# Mutating a minibinder against a GST N-terminal domain-containing protein

The target is a GST N-terminal domain-containing protein from Gammaproteobacteria.

Target sequence: MKVIRKLLGAIILFLDKVFTPSSINRSTEEQEVVDNATKNLKLYQFKSCPFCVKVRRQIKRLNLNIEIVEVKPGTSSETDLINLGGKRKVPCLRITKENSDKWLYESNDIIKYLEKEYF

Starting binder: SLSIEDIIQIIIDILEALVDAFGGGEGKQADGTADEDDDEAMIAADFALMREFLEEIRDRLRR

Predicted complex (target, then binder):
């Protein structure tokens, strides 16, 4: 099973690279506003996870600049996801503001959140 | 002879059958990663995403 997952992951990453989604366009001024708003977002992910690929493609479609955090065992990326977010699951969008630190799980919810806030 | 579009559609149909075979008929809606992952469910999700890529390619050819 694990060998099959590695092969399929490689195929998916190849397809994602070759078939990049079309992005929306904004004026320079509008894009600066969006880029400032997204500075407080981090996407916790595994590179080859199909749900994470879906979220990254949404980020590209919406022309967003969001920090990508690859979750690695035994590192702060994993411990923060578990202890601050509450679940060892990816993808997870971390939304940090001066008075809040929200951890949004589930790829479909992340995709809908990004569309609602930034489309 | 088969066109490129016909070949892509055959691959889409095969991918749909593979999603069903690994997913138990109904697609799973929730993300399932890390310690709680079902390998078959994740393989089905892999094939479902590949199917989505191929559907996008097919749609681009139709434009």

All structures and binding effects here come from computation, not experiment.

## T to E at position 33, E to S at 40

The binder's loop residue T33 rests against target V90, while E40, in its second helix, grazes target M1. The variant is predicted to bind better and becomes the working design.

E33 forms a salt bridge with target K87 and hydrogen-bonds to the backbone of target E106, while binder G32 gains hydrogen bonds to target S107. S40 remains peripheral, so a better-anchored loop is the likelier explanation.

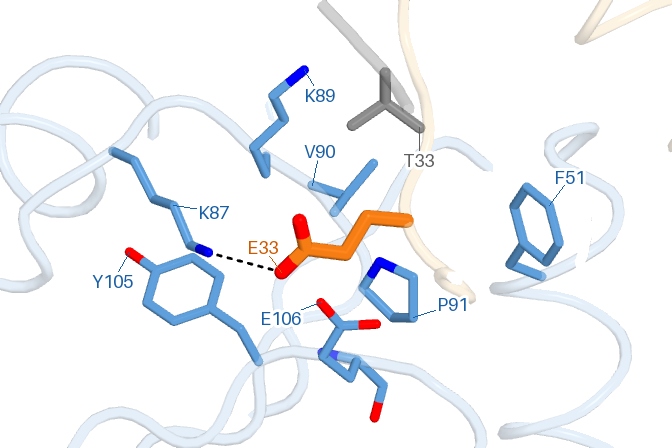
T to E at position 33 near target K87, V90 and E106, with the old side chain gray, the new orange and the target blue. Each close-up shows one of several predicted models, with close polar atoms joined by dashes; the discussion ignores those that don't recur across predictions.

## E to D at position 36, S to A at 40, D to N at 46

Loop residue E36 pairs with target R88, S40 skims target M1, and D46 on the second helix pairs with target R5. Predicted binding is much weaker.

N46 keeps its nonpolar contacts, but both salt bridges disappear and A40 sits free. The lost charge pairs probably matter, even though binder D39 picks up target R5.

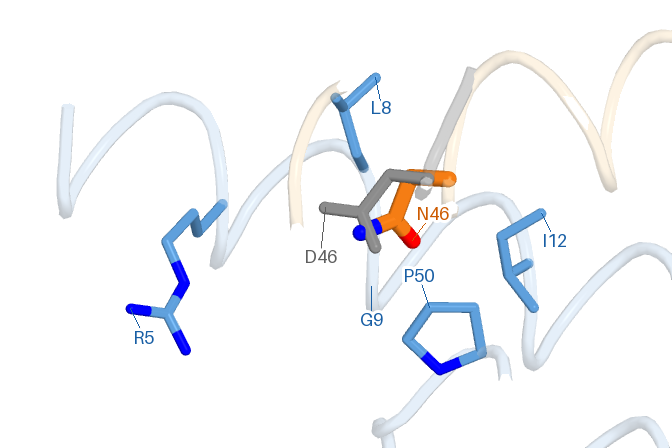
D to N at position 46, beside target R5, L8, I12 and P50.

## D to L at position 35, E to K at 36, F to Q at 47

Binder D35 and E36 pair with target K89 and R88, and F47 touches target L8. These mutations are expected to hurt badly.

No reliable bound structure emerges. Removing acids beside basic residues and making a hydrophobic contact polar could both contribute.

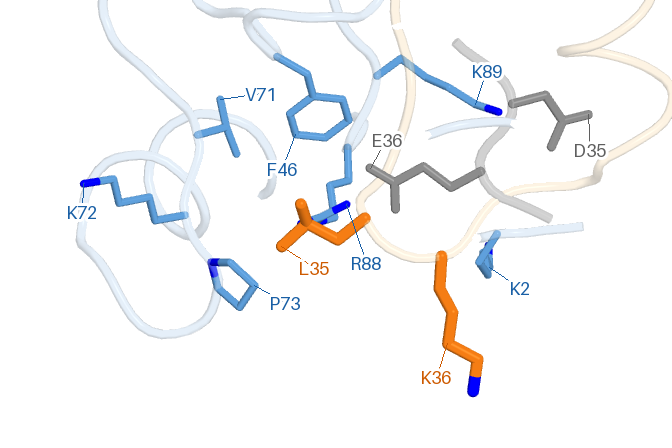
D to L at position 35 and E to K at 36, overlaid on the earlier pose near target R88 and K89.

## S to M at position 40, I to W at 43, F to R at 53

Along the second helix, S40 brushes target M1, I43 meets target M1, I4 and R5, and F53 covers target L15, D16 and R57. The variant is predicted to bind far worse.

Its placement is uncertain. Tryptophan may be too bulky, and arginine may repel target R57.

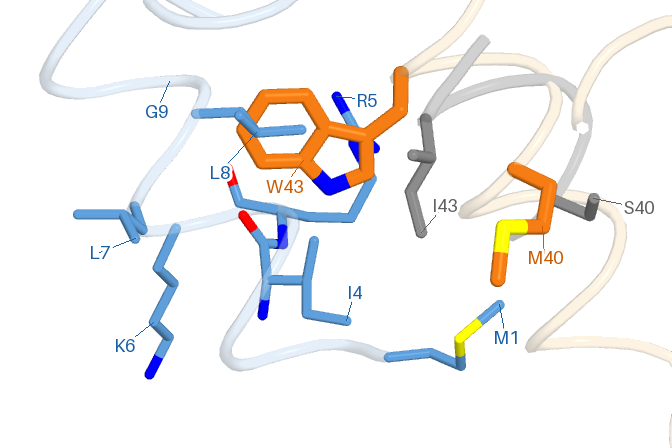
I to W at position 43 and S to M at 40, overlaid on the earlier pose near target M1, I4 and R5.

## F to V at position 22, A to L at 45, L to Y at 49

F22, in the first helix, grazes target M1. Binder A45 touches target F51, and L49 nestles among target I12, P50, V53 and K54. Predicted binding is far weaker.

The new contacts cannot be trusted, but larger side chains at 45 and 49 might crowd the interface.

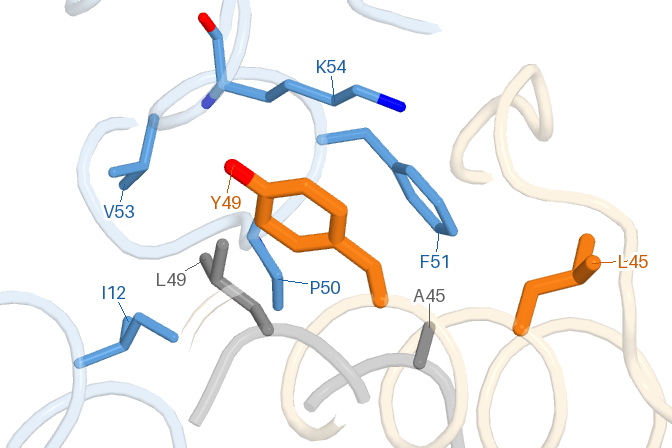
L to Y at position 49 and A to L at 45, with target I12, P50 and F51.

## D to L at position 31, I to F at 43, D to G at 46

Loop residue D31 skims target E106, I43 lies against target M1, I4 and R5, and D46 pairs with that arginine. The combination is expected to hurt greatly.

F43 adds target L8, but G46 loses the salt bridge and most packing, and binder M42 leaves target P50 and F51. Glycine may also destabilize the helix.

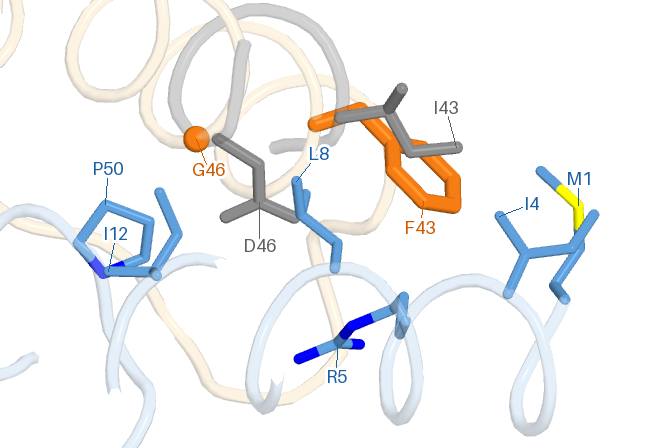
I to F at position 43 and D to G at 46, near target R5, L8 and P50.

## D to H at position 31, I to L at 43, F to M at 53

Binder D31 lies near target E106, I43 against target M1, I4 and R5, and F53 against target L15, D16 and R57. Predicted binding is about the same, so the working design stays.

The binder shifts: H31 reaches target F46, C49 and V90, and M53 adds target I12. L43 loses target I4 and earlier loop bonds break, perhaps cancelling those gains.

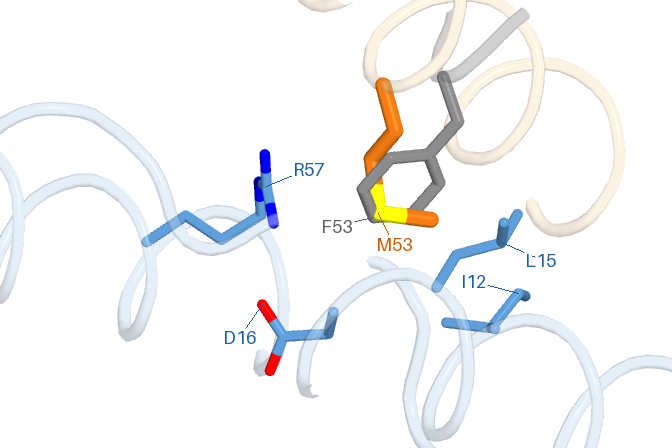
F to M at position 53, among target I12, L15, D16 and R57.

## G to S at position 32, F to M at 53, I to V at 57

Binder G32 hydrogen-bonds to target S107, F53 covers target L15, D16 and R57, and I57 touches target F19. This variant is predicted to bind better and is carried forward.

M53 again adds target I12, V57 keeps target F19, and binder M50 gains target L8 and L15. Flexible methionine may help the helix settle, outweighing lost loop bonds to target S107 and K87, though no mutation is isolated.

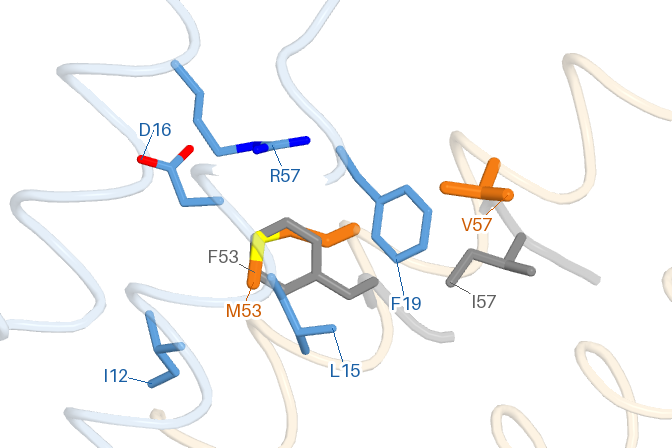
F to M at position 53 and I to V at 57, with target I12, L15 and F19.

## D to G at position 31, D to E at 39, M to I at 50

Binder D31 now grazes target S107 and N108. On the second helix, D39 touches target M1, and M50 spans target L8, I11, I12 and L15. Predicted binding hardly changes, and the mutations are dropped.

I50 loses target L8 but remains hydrophobic, which may suffice. G31 and E39 add little contact.

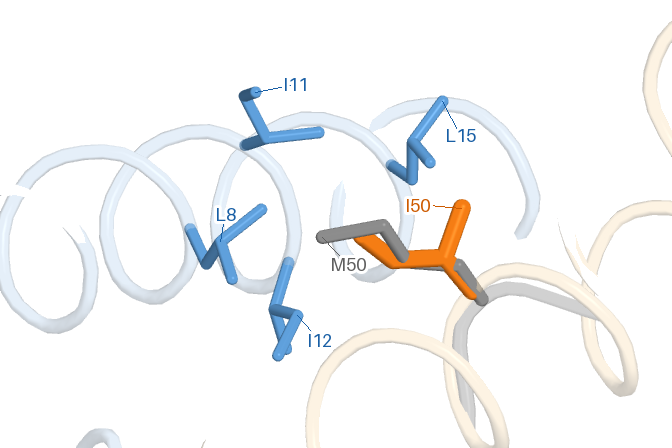
M to I at position 50, facing target L8, I11, I12 and L15.

## D to G at position 31, D to E at 35

Binder D31 sits loosely by target S107 and N108, and D35 currently has no stable partner. The pair is expected to make little difference and is not kept.

G31 makes only glancing contacts and E35 none that last, consistent with a loose loop.

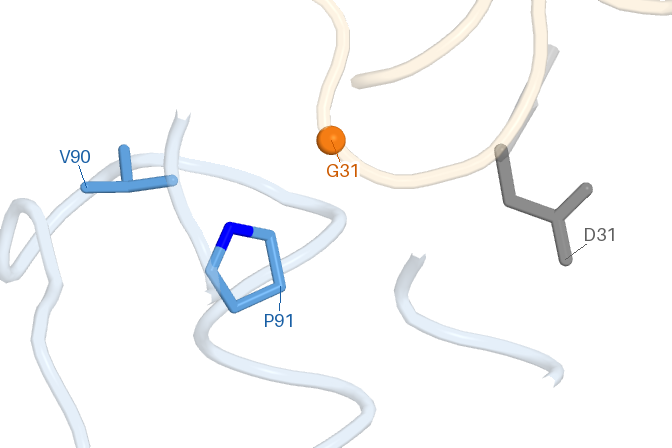
D to G at position 31, near target V90 and P91.

## D to G at position 31, D to E at 35 and 39

Again D31 grazes target S107 and N108, D35 is unpaired, and D39 touches target M1. Predicted binding is stronger, making this the working design.

G31's backbone hydrogen-bonds to target E106 and S107, E35 pairs with target R88, and E39 meets target K2. Only E39 separates this from the previous variant, yet it brought no gain alongside G31 and I50. Glycine's flexibility and the longer acids probably work together.

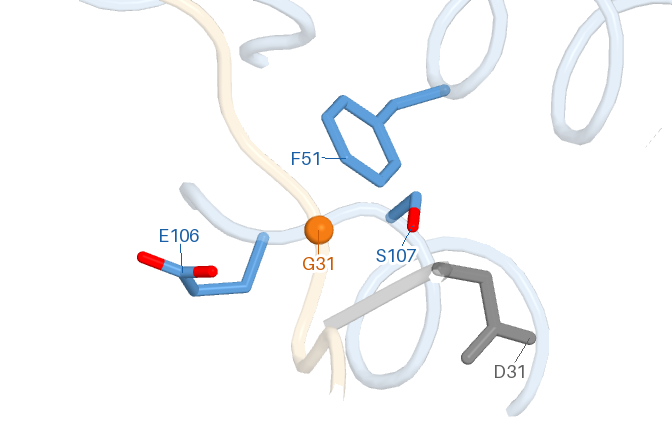
D to G at position 31, beside target F51, E106 and S107.

## E to A at position 35, E to K at 56

Binder E35 pairs with target R88, and E56, on the second helix, with target R57 and R61. The variant is predicted to bind worse.

Neither replacement holds a contact, suggesting that these arginines favor acidic partners.

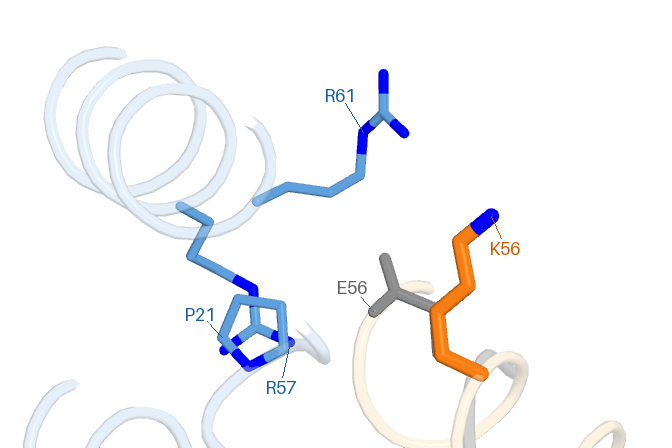
E to K at position 56, near target P21, R57 and R61.

## Q to K at position 29, G to E at 31, L to H at 49

Loop residue Q29 touches target F51, G31 bonds to target E106 and S107, and L49 contacts target I12, P50 and V53. The mutations are expected to hurt severely.

There is no dependable pose to inspect. E31 might repel target E106, and histidine may be too polar for leucine's site.

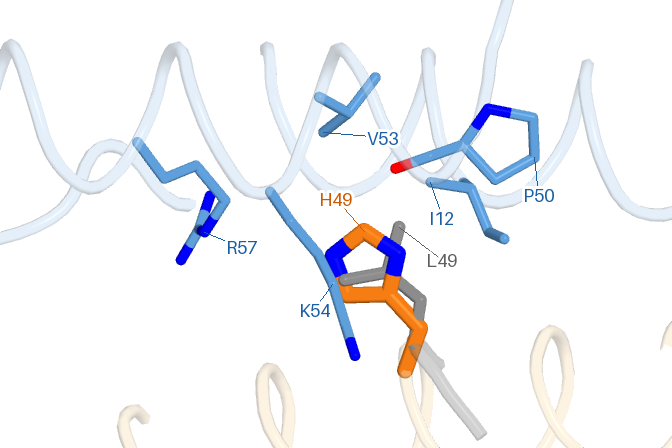
L to H at position 49, with target I12, P50 and V53.

## A to T at position 30, S to Y at 32, M to V at 53

Binder A30 bonds to target S107, S32 contacts target K89 and E106, and M53 covers target I12, L15, D16 and R57. Predicted binding is weaker.

T30 adds a hydrogen bond to target E106, and Y32 moves to target F46 and V90. V53 trades target I12 and D16 for F19. Valine's short reach and poorer fit in helices may outweigh the loop's gains.

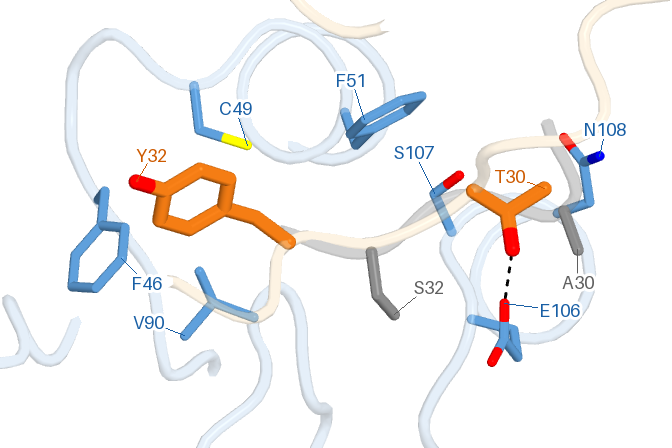
S to Y at position 32 and A to T at 30, near target F46, V90 and E106.

## Q to K at position 29, A to P at 30, L to F at 49

Binder Q29 leans on target F51, A30 bonds to target S107, and L49 meets target I12, P50 and V53. This set is expected to hurt.

K29 disengages, and P30, lacking a backbone NH, exchanges its hydrogen bonds for contact with target F51. F49 reaches further, to target K54 and R57, but may push binder M53 off target I12.

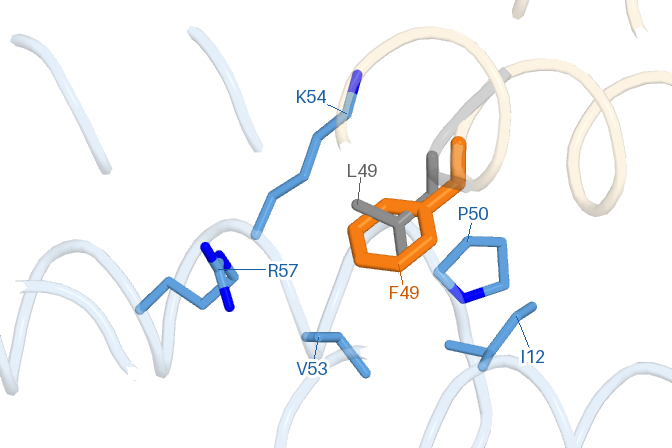
L to F at position 49, among target I12, P50, V53, K54 and R57.

## E to D at position 16, A to L at 30, A to S at 34

E16, in the first helix, has no lasting target contact. Binder A30 bonds to target S107, and A34 skims target R88 and K89. Predicted binding is essentially unchanged, and the working design stays.

D16 remains free, S34 touches target K89, and L30 replaces binder Q29 against target F51. New packing may offset the lost hydrogen bonds.

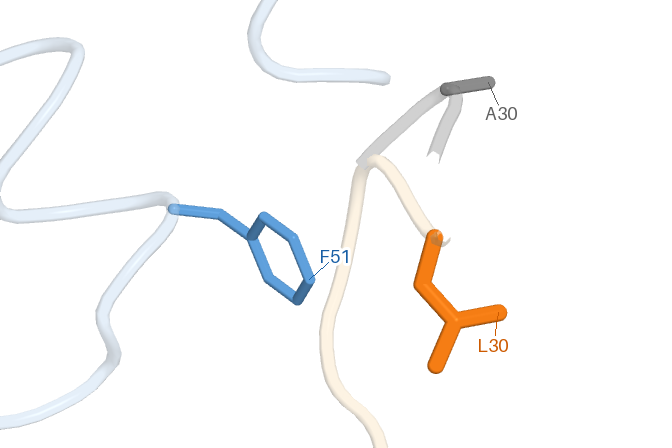
A to L at position 30, beside target F51.

## A to Y at position 34, M to E at 53, E to R at 56

Binder A34 brushes target R88 and K89, M53 spans target I12, L15, D16 and R57, and E56 pairs with target R57 and R61. The variant is predicted to bind much worse.

No convincing complex forms. Plausibly, E53 puts charge on a partly hydrophobic patch, while R56 faces like charges.

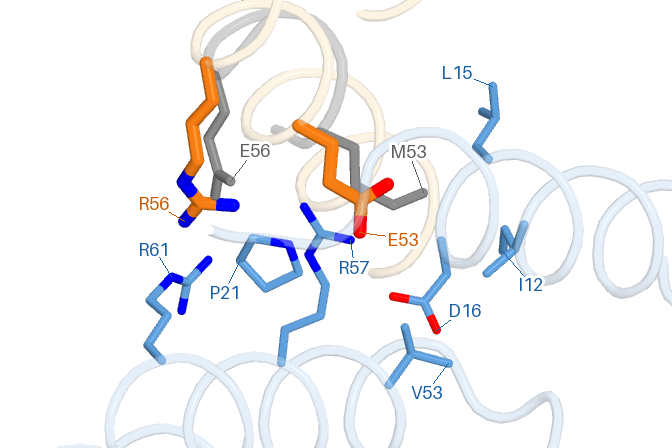
M to E at position 53 and E to R at 56, overlaid on the earlier pose near target L15, D16, R57 and R61.

## What this target wants

The best design is the variant combining G31, E35 and E39, which inherits S32, E33, S40, M53 and V57. It is predicted to bind far better than the start, with a confidently modelled interface.

Final binder: SLSIEDIIQIIIDILEALVDAFGGGEGKQAGSEAEEDDESAMIAADFALMREMLEEVRDRLRR

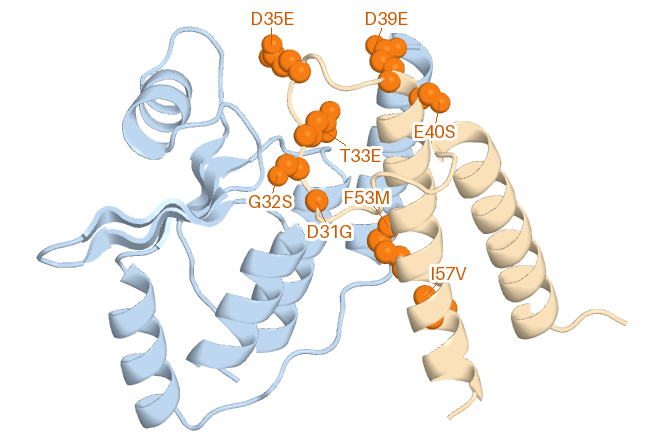
The final complex, with the target pale blue, the binder pale orange and mutated side chains as orange spheres.

The predictions favor a helix that lays hydrophobic I43, F47, L49, M50, M53 and V57 along the target's I4-to-F19 stretch, with small A45 against target F51. They favor acids opposite target arginines: binder D46 and E33 at R5, E35 at R88, and E56 at R57 and R61. In the loop, they favor flexible G31 bonding to target E106 and S107, provided E35 and E39 accompany it.

Because mutations come in groups, individual warnings are inferences. Still, the predictions disfavor variants that remove the acid at 46, put positive charge at 56, charge position 53, or replace leucine 49 with a ring.